# Nanobody substitutions against a response regulatory domain

How can a binder cover exposed hydrophobic side chains while accommodating the acidic groups beside them? Nonpolar surface favors burial, whereas a carboxylate gives up its water reluctantly unless it finds a polar partner. A largely helical site on the target, a response regulatory domain-containing protein, poses this problem.

Target sequence: MIDNPPAKRILVVEDEVWLAIELEDALREGGFDVIGPAASVRQALSLLNDERPDAAVLDVTLGGEKVTPVALLLKSIGIPFVLASASDAAELARHDCLADARNLGKPTDLVKLVEVVRGL

Starting nanobody sequence: QVQLQESGGGLVQPGSSLRLSCAASGFTFSDSPLHWVRQAPGKGPEWVSSIYPKNDRKNYATSVKGRFSISRDNPSKTLYLQMNSLRPEDSAVYYCAALVSYRRGGRTPYRLYRGQGTQVTVSS

Folding the sequences together gives this model.
């Protein structure tokens, strides 16, 4: 008999390696499993083909590309996400799939991140 | 007060092995996730490997799987990276890093600390 539910699996999409490590470590310390981190839209979409996360944490800009294809896929399959991005509200509003998402900002408050993800 | 000091880098030929060490102090080593990250000139940092507390779960970048091995020795507070079958593309400054939790303020802040790095150069 299992007393604890399985850890929720969180997709992390972040191309800055040091930030990706911080996000992953904070989430694991918070009791989550992490899918990724993925450093590109291509990597993130490939991971989503293989695994279904319970939620995601997304940076908005990954090198020279926007995370919008990932966000669109997540919405289409009903997976909630939050943003961890330096993008301001005006930039986010230019993309319907990102406009209503909660943005935790950069630098990201890691304690707040874990709290928000737990509520997803 | 948190200190991380890498050592063991050098100039070697392709196919050689090196073992990097990271001496740690100022935090509870056995409780910290530990990482190796490398950075080649003109490139962004690249994650190499991680080792997690408790069950010592280990993860590796695809580019190093089967050639590199991460380990930790909790009594000596030392993280290691064994690098075998080295290639020129492994040339980089190698950094160790640790996620450190402060204080019993409970819900304590996390911080990722990193060392100053050790140079590995693989020259054909």
């Amino acid at each position: 008999m299992i007393d604890n539910p399985p850890a929720k699996r969180i997709l992390v999409v972040e191309d800055e390696v040091w930030l990706a490590i911080e996000l992953e470590d904070a989430l694991r310390e918070g009791g989550f499993d992490v899918i990724g981190p993925a450093a590109s839209v291509r990597q993130a979409l490939s991971l989503l083909n293989d695994e279904r996360p319970d939620a995601a944490v997304l940076d908005v800009t990954l090198g020279g590309e926007k995370v919008t294809p990932v966000a669109l896929l997540l919405k289409s399959i009903g997976i909630p996400f939050v943003l961890a991005s330096a993008s301001d509200a005006a930039e986010l509003a230019r993309h319907d799939c990102l406009a209503d998402a909660r943005n935790l900002g950069k630098p990201t408050d890691l304690v707040k991140l874990v709290e928000v993800v737990r509520g997803l | 007060q948190v200190q991380l000091q890498e050592s063991g880098g050098g100039l070697v030929q392709p196919g050689s092995s090196l073992r990097l060490s990271c001496a740690a102090s100022g935090f509870t080593f056995s409780d910290s996730p530990l990482h190796w990250v490398r950075q080649a000139p003109g490139k962004g940092p690249e994650w190499v490997s991680s080792i997690y507390p408790k069950n010592d779960r280990k993860n590796y970048a695809t580019s190093v799987k089967g050639r590199f091995s991460i380990s930790r020795d909790n009594p000596s507070k030392t993280l290691y990276l064994q690098m075998n079958s080295l290639r020129p593309e492994d040339s980089a400054v190698y950094y160790c890093a640790a996620l450190v939790s402060y204080r019993r303020g409970g819900r304590t802040p996390y911080r990722l600390y990193r060392g100053q790095g050790t140079q590995v150069t693989v020259s054909s």

The target's Val17, Trp18 and Ile21 form a hydrophobic patch, followed by acidic Glu22, Glu24, Asp25 and Glu29 and basic Arg28. Its Ala26, Leu110 and Val111 offer more nonpolar surface. Numbering runs sequentially along each chain and follows no antibody scheme.

All structures and changes in binding described here are computed predictions, not experimental observations. Each round is compared with the working design, the best so far, which is initially the starting nanobody.

## Round 1: Tyr52Asn/Leu99His

What happens with asparagine at position 52 in CDR2 and histidine at position 99 in CDR3?

Result: The pair ranks lower and is set aside. Tyr52 hydrogen-bonds to target Glu24 and rests against target Arg28, whereas the shorter Asn52 only grazes that arginine. His99 keeps leucine's packing against target Asp25, adds a hydrogen bond to it and reaches target Glu22. Losing the tyrosine's contacts may outweigh these gains, but the two effects are not separated.

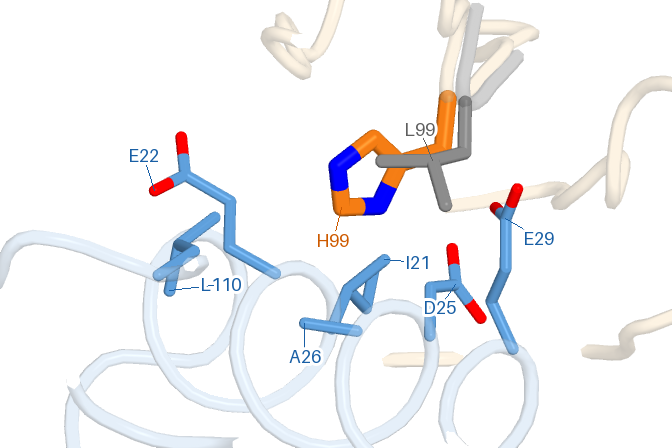
Leu99His, with the old side chain in gray, the new in orange, and target Ile21, Glu22, Asp25, Ala26, Glu29 and Leu110 in blue. Each close-up shows one of several predicted models, with close polar atoms joined by dashes; only those that persist from model to model count as bonds in the text.

## Round 2: Thr108Ile

How does nonpolar isoleucine compare with threonine at this CDR3 position?

Result: The two rank about level, so threonine stays. Each only brushes target Val111, and the extra hydrocarbon finds no new packing.

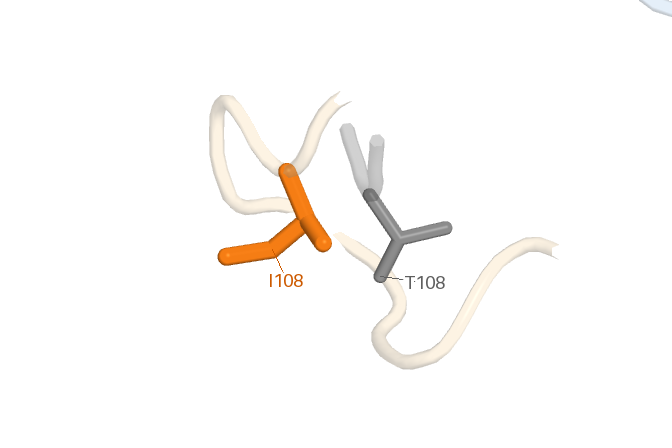
Thr108Ile, with no target residue near enough to draw.

## Round 3: Leu112Trp

What follows when Leu112 in CDR3 becomes tryptophan?

Result: The variant is far inferior by the score, and leucine is retained. Leu112 fits against target Trp18, Ile21 and Glu22, but with tryptophan the binder cannot be placed reliably. The rigid double ring may be too bulky for this space.

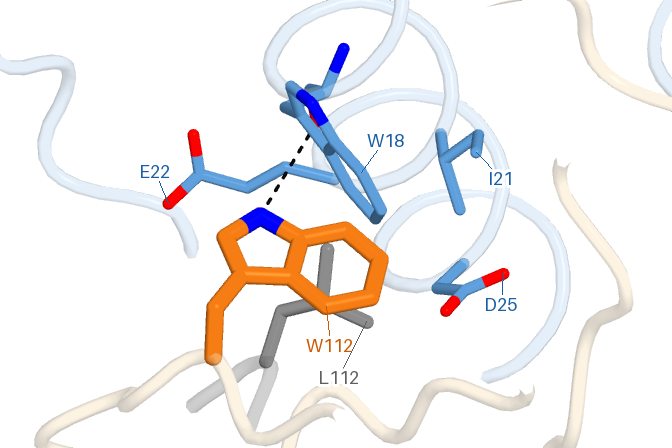
Leu112Trp beside target Trp18, Ile21, Glu22 and Asp25.

## Round 4: Tyr110Val

How does the design respond to valine in place of this CDR3 tyrosine?

Result: Its rank is essentially unchanged, and Tyr110 remains. Tyrosine lies against target Ala26, Glu29 and Leu110, while valine reaches only the last of these. A new hydrogen bond from the backbone of binder Leu112 to target Glu22 may offset the lost packing.

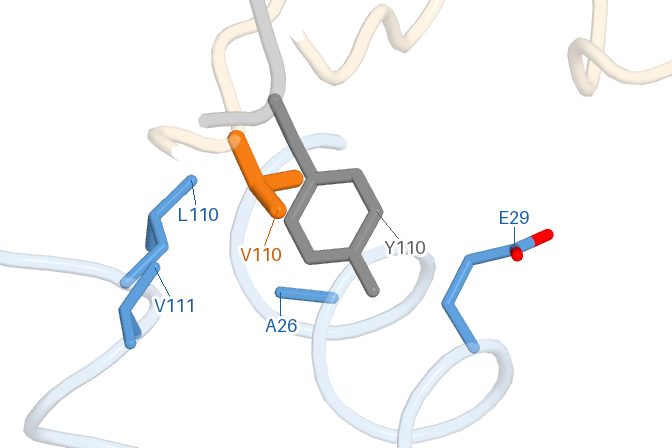
Tyr110Val with target Ala26, Glu29, Leu110 and Val111.

## Round 5: Pro33Ala

What is the effect of exchanging proline for alanine in CDR1?

Result: This variant ranks higher and becomes the working design. Pro33 presses against target Asp25, which Ala33 scarcely reaches. Elsewhere, binder Tyr52 gains packing with target Glu24, and binder Leu99 with target Glu22 and Ala26, while binder Trp47 and Leu112 lose theirs with target Ile21. Removing the proline ring plausibly lets the loops settle differently along the acidic stretch.

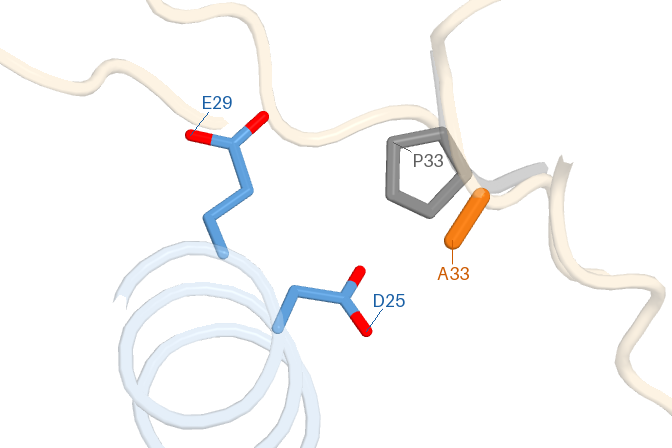
Pro33Ala near target Asp25 and Glu29.

## Round 6: Thr108Val

With Ala33 in place, what does valine do at position 108?

Result: It makes no appreciable difference to the ranking and is not adopted. Replacing threonine's hydroxyl with a methyl leaves the same glancing contact with target Val111. As with isoleucine, the position seems too peripheral for added hydrophobicity to matter.

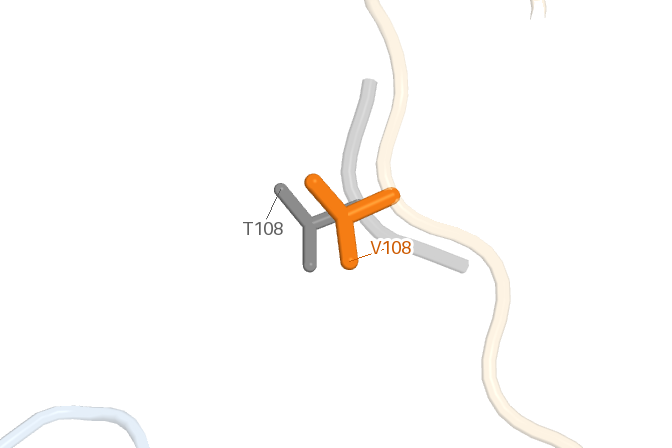
Thr108Val, with no target residue within drawing distance.

## Round 7: Leu112Trp

How does tryptophan at position 112 fare in the design carrying Ala33?

Result: It ranks far lower, so Leu112 stays. Here leucine contacts target Trp18 and Glu22, and its replacement again yields no trustworthy model of the complex. The adjustment around Ala33 apparently makes no room for the larger ring.

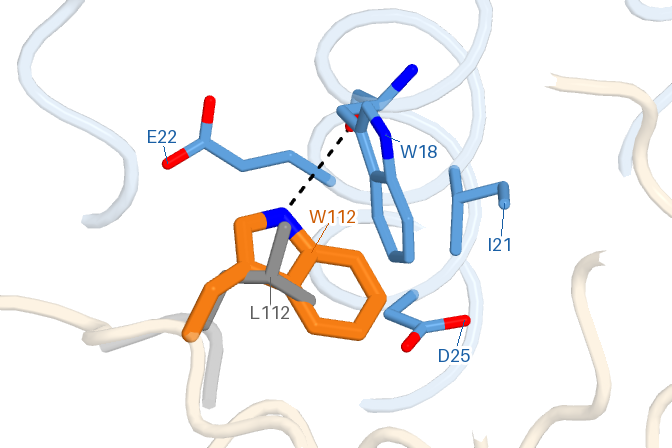
Leu112Trp among target Trp18, Ile21, Glu22 and Asp25.

## Round 8: Arg57Tyr

What comes of replacing this CDR2 arginine with uncharged tyrosine?

Result: Tyrosine is inferior by the score and is dropped. Arg57 sits near target Arg28, putting like charges together. Tyr57 removes that pairing but forms no lasting target contact, and binder Tyr52 loses its packing with target Glu24. Removing the positive charge thus appears insufficient by itself.

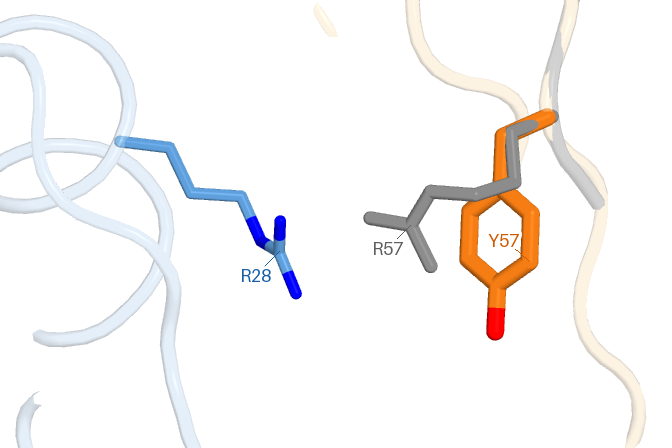
Arg57Tyr with target Arg28.

## Round 9: Leu99His/Pro109Asn

How do histidine at position 99 and asparagine at position 109 perform together in CDR3?

Result: The pair is superior by the score, and both substitutions join the working design. Leu99 contacts target Glu22, Asp25, Ala26 and Leu110, whereas His99 keeps only the aspartate. Asn109, like the proline, merely skims target Val111. Binder Trp47 and Leu112 regain target Ile21, while binder Tyr52 loses packing with target Glu24.

Polar histidine may suit the acidic surroundings, and removing proline may relax the loop. Neither can be credited alone, since His99 appears in round 1 with another partner and the opposite outcome.

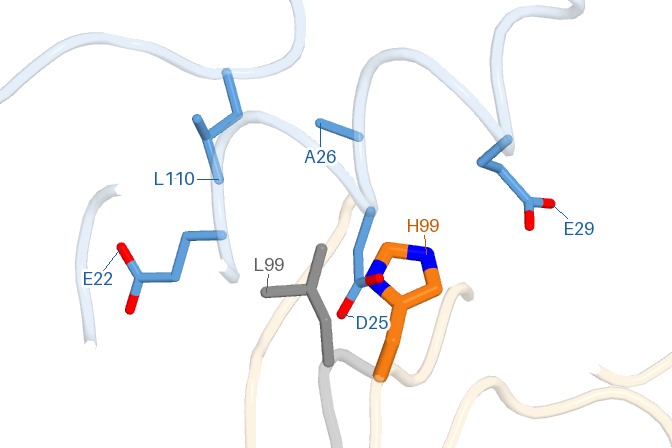
Leu99His with target Glu22, Asp25, Ala26, Glu29 and Leu110.

## Round 10: Arg57Asp

What happens when aspartate reverses the charge at position 57?

Result: The ranking holds about steady, and Arg57 is kept. The like-charge pairing with target Arg28 disappears, but Asp57 finds no consistent partner. Its side chain may be too short to exploit the opposite charge.

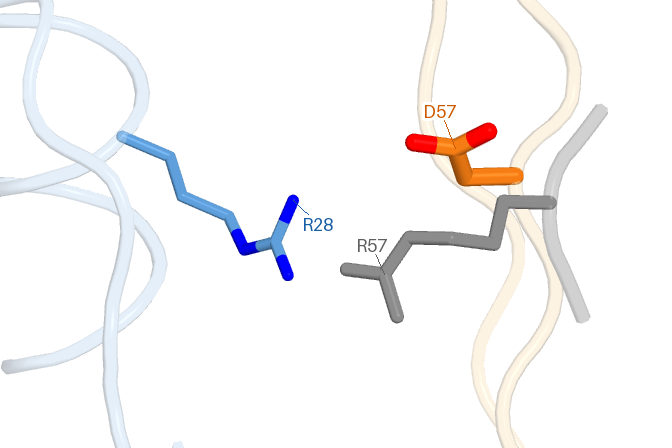
Arg57Asp alongside target Arg28.

## Round 11: Tyr110Ala/Leu112His

Where does a CDR3 with alanine at position 110 and histidine at position 112 rank?

Result: It ranks lower, and neither substitution is carried forward. Tyr110 covers target Ala26, Glu29, Leu110 and Val111, while alanine hardly meets even the glutamate. His112 keeps target Glu22 and adds packing and a hydrogen bond with target Asp25, but gives up leucine's contacts with target Trp18 and Ile21. Lost nonpolar packing at either position, or both, could explain the decline.

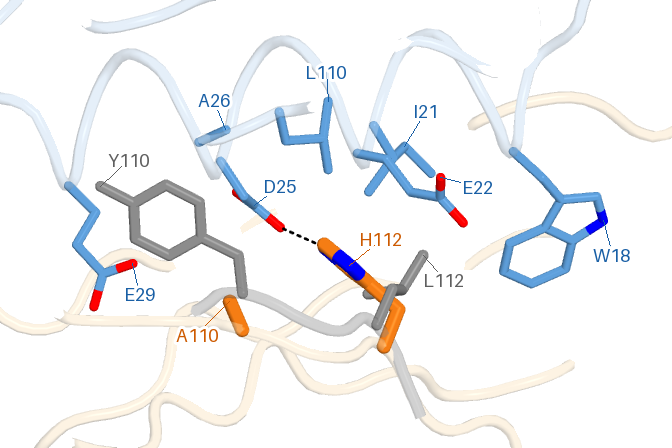
Tyr110Ala/Leu112His with target Trp18, Ile21, Glu22, Asp25, Ala26, Glu29 and Leu110.

## Round 12: Tyr110Phe

What does removing just the hydroxyl of binder Tyr110 do?

Result: The variant is comparable by the score, leaving the working design as it is. Phenylalanine covers the same target residues, Ala26, Glu29, Leu110 and Val111, which suggests that the hydroxyl contributes little.

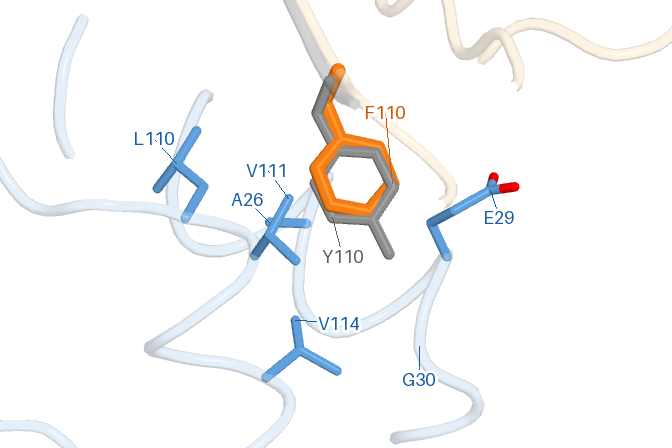
Tyr110Phe near target Ala26, Glu29, Gly30, Leu110, Val111 and Val114.

## Round 13: Leu112Lys

How does positively charged lysine serve at position 112?

Result: Lysine ranks far lower and is not kept. Leucine nestles against target Trp18, Ile21 and Glu22, whereas the lysine variant has no dependable predicted placement. Although the glutamate offers an opposite charge, burying an ammonium group beside the hydrophobic patch probably costs more than it returns.

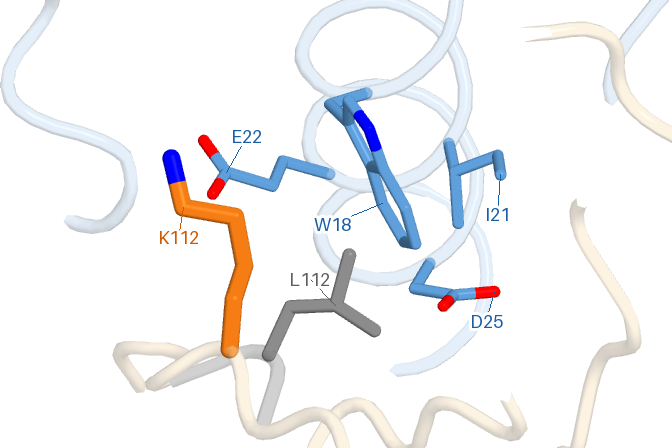
Leu112Lys, with the variant overlaid on the earlier design's pose, beside target Trp18, Ile21, Glu22 and Asp25.

## Round 14: Arg57Glu

How does glutamate compare with arginine at position 57?

Result: Glutamate ranks higher and enters the working design. Where Arg57 faces a like charge, Glu57 forms a salt bridge with target Arg28. Glutamate is one methylene longer than aspartate, so the tyrosine and aspartate results together suggest that a gain here takes both negative charge and sufficient reach.

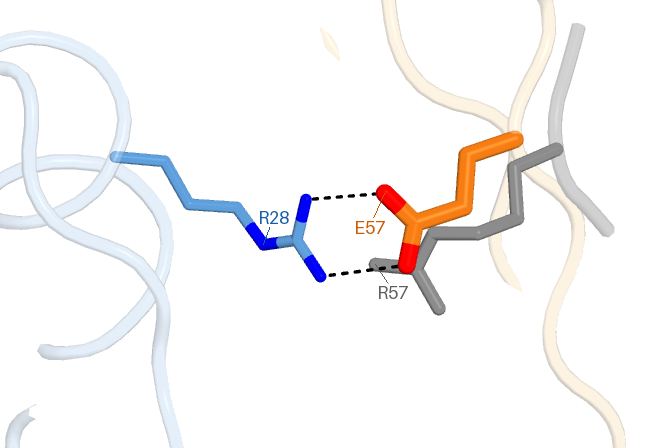
Arg57Glu beside target Arg28.

## Round 15: Leu112Trp

What does tryptophan at position 112 do alongside Ala33, Glu57, His99 and Asn109?

Result: By the score it is far inferior, and leucine stays. The binder adopts a different pose, in which Trp112 lies against target Val17, Ala20, Ile21 and Pro37. Of leucine's target partners, Trp18, Ile21 and Glu22, only the isoleucine remains. This again suggests that the original arrangement cannot house so large a side chain.

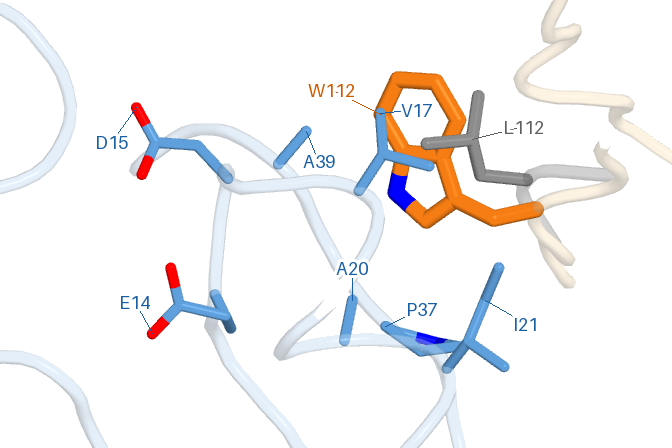
Leu112Trp, with the old binder overlaid on the new pose, near target Glu14, Asp15, Val17, Ala20, Ile21, Pro37 and Ala39.

## Pro33Ala/Arg57Glu/Leu99His/Pro109Asn

The best design overall carries these substitutions from rounds 5, 9 and 14. It ranks far higher than the start, and its interface is predicted with confidence.

Final sequence: QVQLQESGGGLVQPGSSLRLSCAASGFTFSDSALHWVRQAPGKGPEWVSSIYPKNDEKNYATSVKGRFSISRDNPSKTLYLQMNSLRPEDSAVYYCAAHVSYRRGGRTNYRLYRGQGTQVTVSS

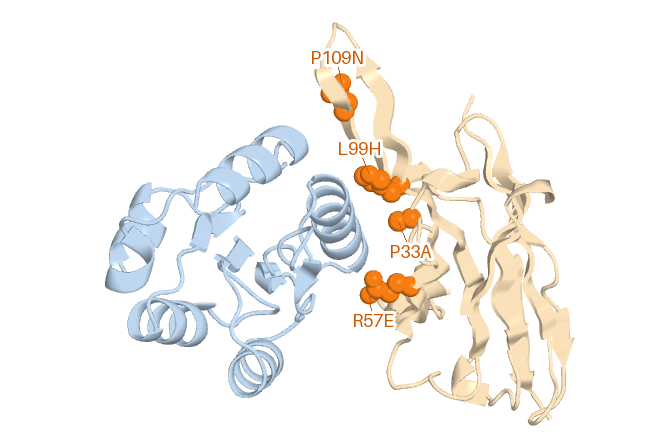
The whole final complex, with the target in pale blue, the binder in pale orange and side chains that differ from the start as orange spheres.

## What this target wants from a binder

The predictions favor close packing over the hydrophobic patch. Binder Val37 and Pro45 cover target Val17 and Trp18, and binder Tyr95, Ala97 and Arg114 also surround that tryptophan. Binder His35 and Trp47 meet target Ile21. These binder positions are never varied, so their roles rest on modelled contacts alone. The firmest preference is for compact, nonpolar leucine at binder position 112.

Along the charged stretch, the predictions favor polar partners that reach their counterparts. Binder Glu57 pairs with target Arg28, while hydrogen bonds join binder His35 to target Asp25, binder Tyr52 to target Glu24, and binder His99 and Ser101 to target Glu29. In the binder's loops, alanine is preferred to proline at position 33, and His99 and Asn109 are supported only as a pair. Position 110 tolerates tyrosine, phenylalanine or valine, and extra hydrophobicity at 108 brings no evident benefit.

Above all, the predictions argue against tryptophan or lysine at binder position 112. They also disfavor tyrosine at 57 and the combinations Tyr52Asn/Leu99His and Tyr110Ala/Leu112His, both of which gain a hydrogen bond while giving up established packing.